Student: How can a nanobody grip a surface where a small nonpolar patch lies among both acidic and basic side chains? The target is a fungal KOW domain-containing protein.

Target: MSSTLSKDLRAKHNVRSIPVVKGDEVIVTRGTHKGREGKVINVYRKKWVIHIDHLVREKVSGKSAPIGIHPSNVAITTLKINKDREEILKRKAAGREARAN

Starting nanobody: QVQLVESGGGLVQPGGSLRLSCAASGISSDDYNQGWYRQAPGKQRELVARSYDDGGIRYADSVKGRFTISRDNDKSTVYLQMNSLKPEDTAVYYCNILYIDDDSGDVYRSWGQGTQVTVSS

Predicted complex (target, then binder):
Amino acid sequence: MSSTLSKDLRAKHNVRSIPVVKGDEVIVTRGTHKGREGKVINVYRKKWVIHIDHLVREKVSGKSAPIGIHPSNVAITTLKINKDREEILKRKAAGREARAN
Amino acid sequence: QVQLVESGGGLVQPGGSLRLSCAASGISSDDYNQGWYRQAPGKQRELVARSYDDGGIRYADSVKGRFTISRDNDKSTVYLQMNSLKPEDTAVYYCNILYIDDDSGDVYRSWGQGTQVTVSS
């Protein structure tokens, strides 16, 4: 369940994509909600859906429900960084360097 | 090669007002998100106000009712009117633009250099 990085993040990390996680900031790149930004608040890997903060639809009752977005339809603009993410980024960057040779 | 130029920062007394401007150049599309973030010393950068290409607007809770973002598409410029300023609004304010290239699907993000806003007696 990977999402593409924004161009500045690709240049910074030498990585094109990474599995999206809760806490990442993203922009919707396709569909009805194209252009909407927000923080990922839920990742449902079996359903292939993420929820983005403040991206909701109103039900008939007047209450809000989160809109499900497929990870292929977003790009990551801010990475949630931790040790696991740094190792994934380093591994992917090393793989790209090796293939470029 | 998008370039962002912020202006309008400065020193102001509590309760005062400032108007920030962010002019963008090098954009080939009118469909972009543009807005303001701020970073106080020792804190992480936080969203202040965002103007989306679909006309939507979002404010941080701490500035609602006091700050107003507006947008002039002809000049590719956003403005942040800051009223009723408080010492806790002291920070470097950064303009940010984010857009999607329709041909490639690539997402581009650019930051300004920042403009200092200081609210002090």

Tutor: It has to cover the patch while accommodating both kinds of charge. Every structure and outcome here is computed rather than measured. Numbering runs sequentially along each chain. Substitutions are always in the binder, made on the best design so far, called the template.

Student: What about L98K, I100L and D102S in CDR3? L98 touches target I27, E37 and T77, I100 touches target I27, T29 and K34, and D102 pairs with that lysine.

Tutor: Computed binding goes down sharply, and no reliable complex emerges. Placing a charge beside target I27 may contribute, but the three effects cannot be separated.

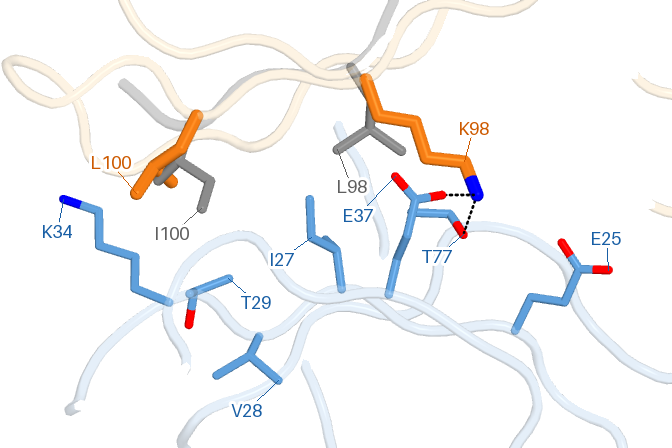
L98K and I100L near target I27, K34 and T77, with old side chains gray, new ones orange and target residues blue. Dashes in these pictures mark polar contacts in a single prediction; only those that persist from model to model count as bonds in the text.

Student: And R50Y, D53N and R58K in CDR2? R50 forms a salt bridge with target E37, R58 hydrogen-bonds to target H54, and binder D53 has no lasting contact.

Tutor: They are expected to hurt. Y50 only grazes target E37, while N53 and K58 find no steady partner. Binder D31 gains a salt bridge to target K34, but R109 loses its hydrogen bonds. The losses probably outweigh the gain.

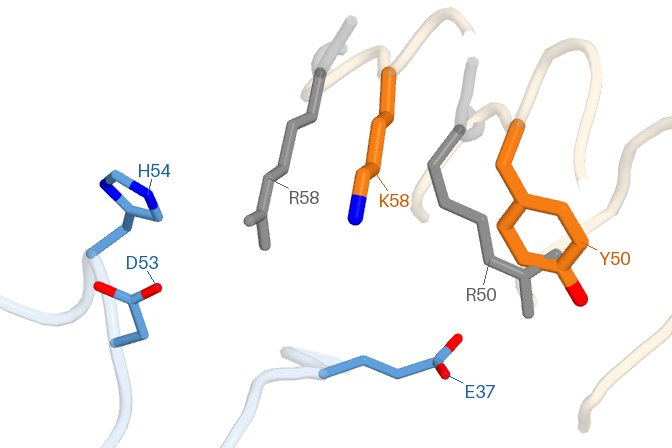
R58K and R50Y near target E37, D53 and H54.

Student: What does I100L do alone, where isoleucine meets target I27, T29 and K34?

Tutor: Predicted binding is reduced. Leucine keeps target T29 and K34 but loses I27, suggesting that side-chain shape matters here.

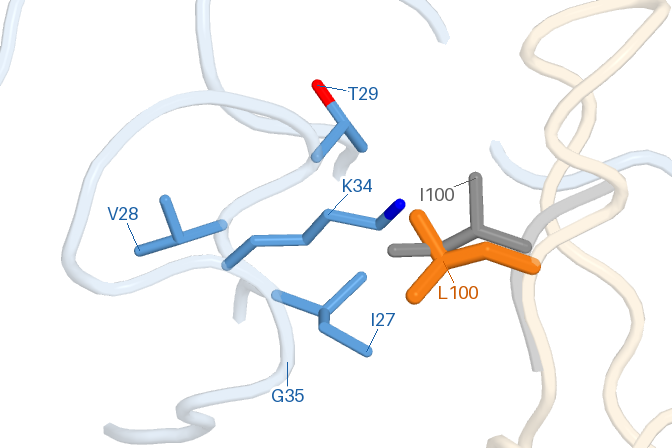
I100L beside target I27, T29 and K34.

Student: D106 in CDR3 forms salt bridges with target K7 and R10. What about D106N?

Tutor: It is predicted to be tolerated, without displacing the template. Asparagine still lies against target K7 and hydrogen-bonds to R10, so the charge seems dispensable.

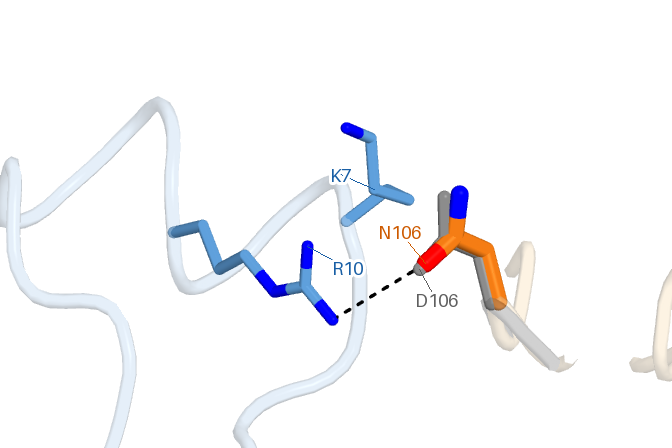
D106N beside target K7 and R10.

Student: Consider L98W, V107N and R109Q. L98 and V107 share target I27, and V107 also meets target S6, A75 and the K7 backbone. R109 engages target D8, T77 and T78.

Tutor: This design is far inferior by the score, with no dependable binding geometry. Added bulk or polarity around target I27 could be responsible, though no substitution is isolated.

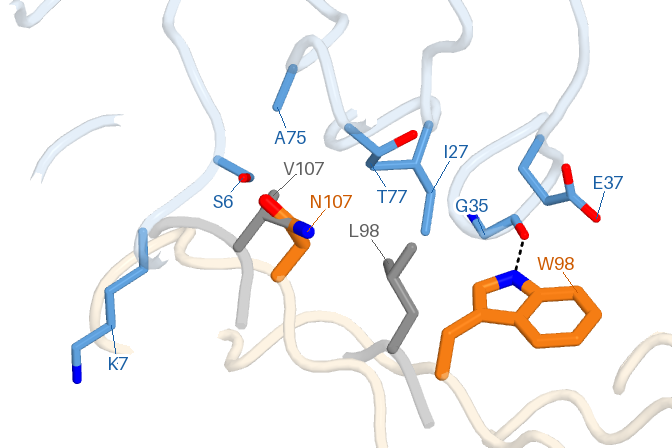
V107N and L98W near target S6, I27, A75 and T77.

Student: How about L98I, where leucine contacts target I27, E37 and T77?

Tutor: Predicted binding is essentially unchanged, and the template stays. Isoleucine retains target I27 and T77, which presumably matter more than the lost E37 contact.

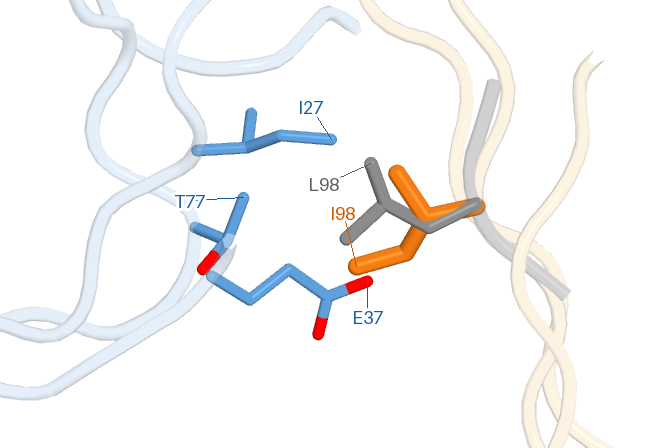
L98I beside target I27, E37 and T77.

Student: R50 pairs with target E37. What happens with R50E?

Tutor: It is predicted to be severely damaging. The new glutamate sits near target E37, and repulsion is the likely cause. Neighbors rearrange too: binder Y37 gains a hydrogen bond to that residue while N33 loses its own.

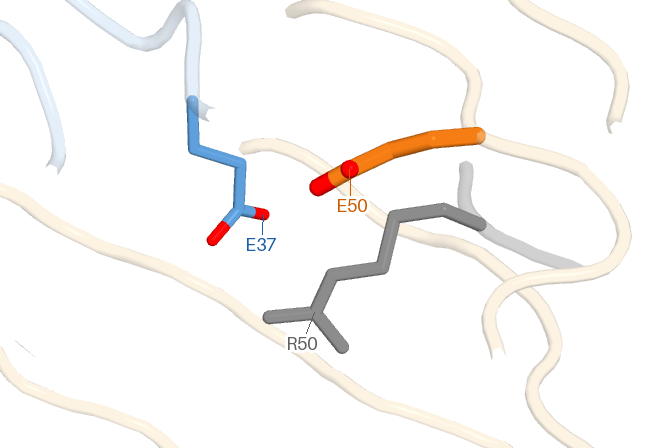
R50E beside target E37.

Student: What of N33Y, R50H and R109Q? N33 in CDR1 hydrogen-bonds to target E37 and the G35 backbone, R50 pairs with target E37, and R109 with target D8.

Tutor: Computed binding holds about level, so the template stands. Y33 rests on target I27 and G35, H50 touches target E37, and Q109 hydrogen-bonds to target D8 and T77. New packing may offset lost polar bonds.

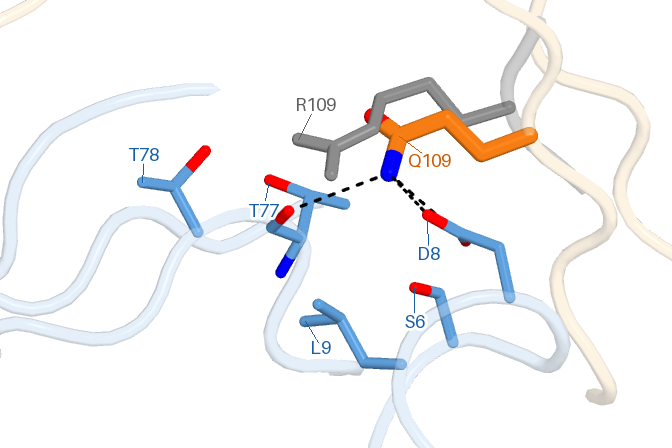
R109Q near target D8, T77 and T78.

Student: And N33L, L98M and R109Q? The old residues' target partners include G35 and E37, I27 and T77, and D8, respectively.

Tutor: The combination is predicted to be tolerated, but is not kept. L33 touches only target G35, M98 only target T77, and Q109 bonds as before. Binder Y52 and R58 form new polar bonds to target E37, perhaps compensating.

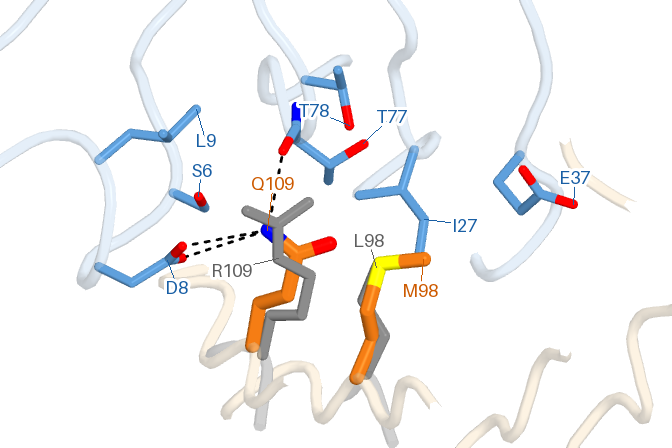
R109Q and L98M near target D8, I27 and T77.

Student: What about R109Q alone? Arginine pairs with target D8 and hydrogen-bonds to target T78 and the T77 backbone.

Tutor: Computed binding goes up, and this becomes the template. Glutamine hydrogen-bonds to target D8 and the T77 backbone, giving up the salt bridge and T78. These contacts do not explain the gain.

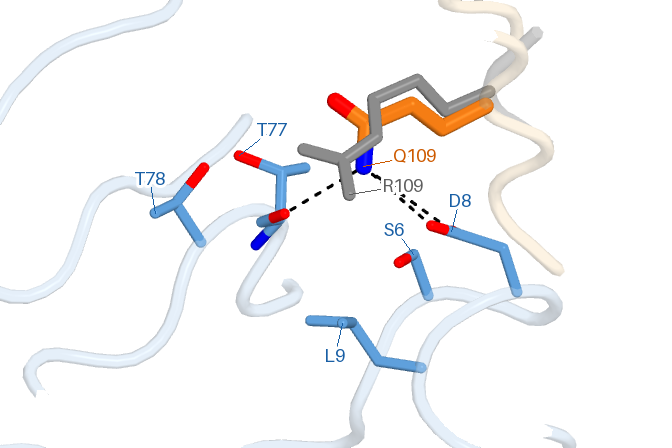
R109Q beside target D8, T77 and T78.

Student: V107 nestles against target S6, I27 and A75, sharing a backbone hydrogen bond with target K7. How does V107Y fare?

Tutor: Predicted binding is greatly reduced, and the nanobody cannot be placed with confidence. The ring is probably too large to let the backbones meet.

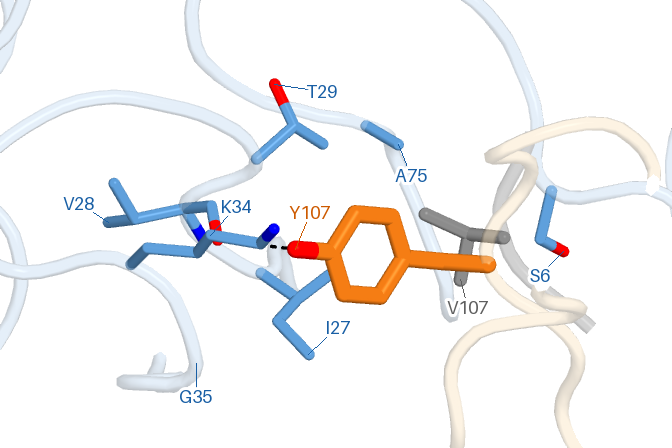
V107Y near target S6, I27 and A75.

Student: In this template I100 touches target I27 and K34. What about I100V?

Tutor: It is inferior by the score. Valine keeps those neighbors and adds target T29, while binder R58 loses a salt bridge this template makes with target D53. The local contacts offer no clear explanation.

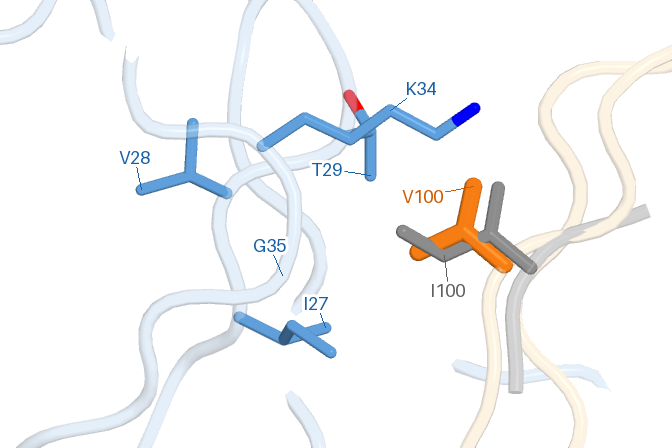
I100V beside target I27, T29 and K34.

Student: And N33F, where asparagine hydrogen-bonds to target G35 and E37?

Tutor: That is expected to hurt. Phenylalanine leans on target G35 but makes neither bond. Nearby contacts shift, with binder R58 losing its bonds to target D53 and H54. The missing polar interactions plausibly account for the decline.

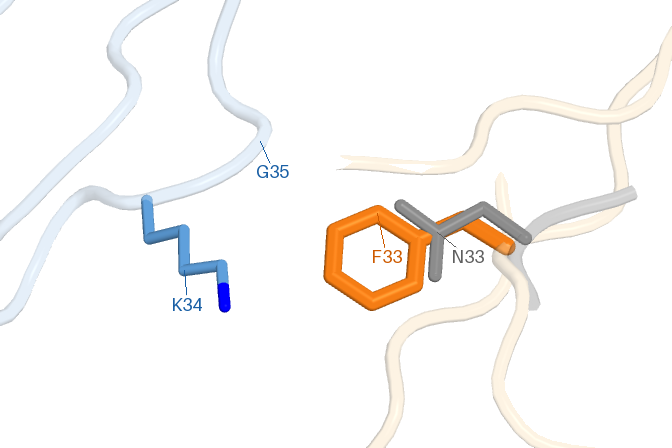
N33F near target K34 and G35, with the old binder overlaid on the new pose.

Student: What about S28T in CDR1 with Y52L and G56Y in CDR2? Y52 touches target E37, and the others have no steady partner.

Tutor: Predicted binding is improved, and all three join the template. L52 and Y56 lie against target R36, L52 also meets target E37, and T28 remains unengaged. Binder R58 trades target D53 and H54 for salt bridges with E25 and E37. Both packing and charge pairing may help, but no single substitution can take credit.

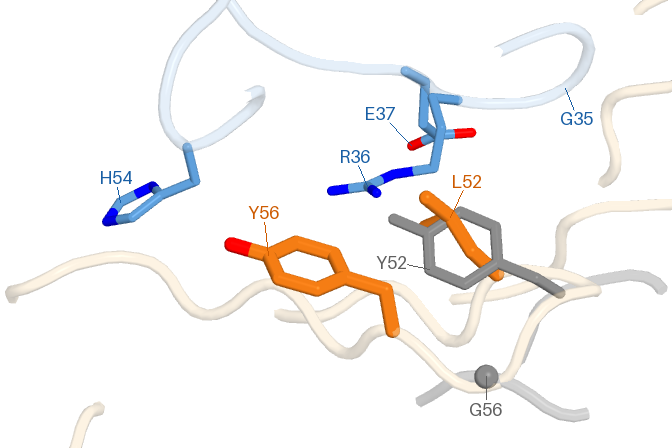
Y52L and G56Y near target R36, E37 and H54.

Student: How does I100V behave on this template, where isoleucine still meets target I27 and K34?

Tutor: Here it is predicted to be tolerated, though isoleucine stays. Valine again touches target I27, T29 and K34, so its effect apparently depends on the rest of the interface.

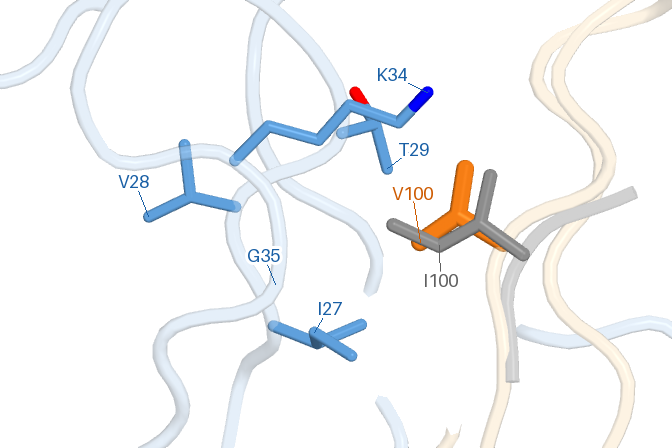
I100V near target I27, T29 and K34.

Student: R58 now pairs with target E25 and E37 and touches G38. What does R58S do?

Tutor: Computed binding goes down. Serine makes no lasting contact, probably because it is too short. Binder Y37 and R50 pick up target E25, seemingly without making up the loss.

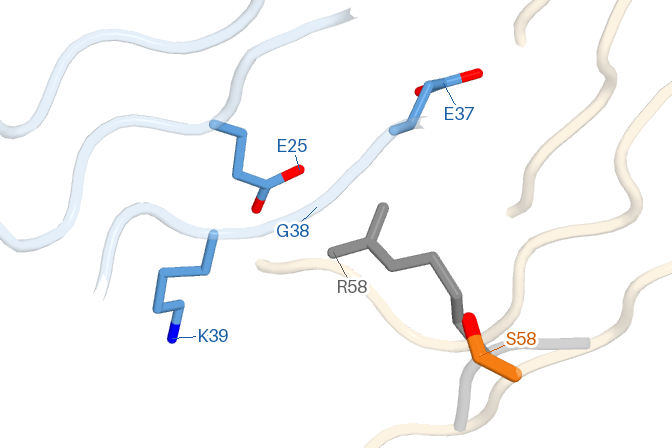
R58S near target E25, E37 and G38.

Student: Which design is best overall?

Tutor: The one carrying S28T, Y52L, G56Y and R109Q. It is far superior to the start by the score, with a confidently predicted interface.

Its sequence: QVQLVESGGGLVQPGGSLRLSCAASGITSDDYNQGWYRQAPGKQRELVARSLDDGYIRYADSVKGRFTISRDNDKSTVYLQMNSLKPEDTAVYYCNILYIDDDSGDVYQSWGQGTQVTVSS

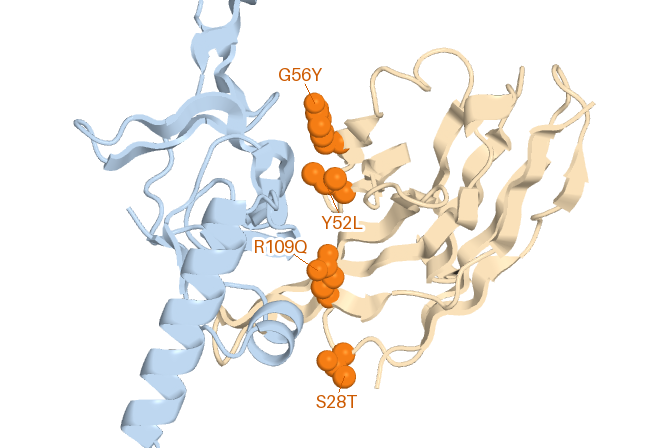
The whole complex, with the target pale blue, the binder pale orange and substituted side chains as orange spheres.

Student: So what does this target want from a binder?

Tutor: The predictions favor medium-sized aliphatic residues around target I27: leucine or isoleucine at binder position 98, isoleucine at 100 and valine at 107. At the rim, they prefer glutamine to arginine at 109, facing target D8, and accept aspartate or asparagine at 106.

Around target E37 and E25, they favor binder arginines at 50 and 58, supported by a hydrogen-bonding asparagine at 33. Binder L52 and Y56, assessed only in combination, cover target R36.

They argue against an acid at binder position 50, a short side chain at 58, phenylalanine at 33, leucine at 100 and a bulky ring at 107.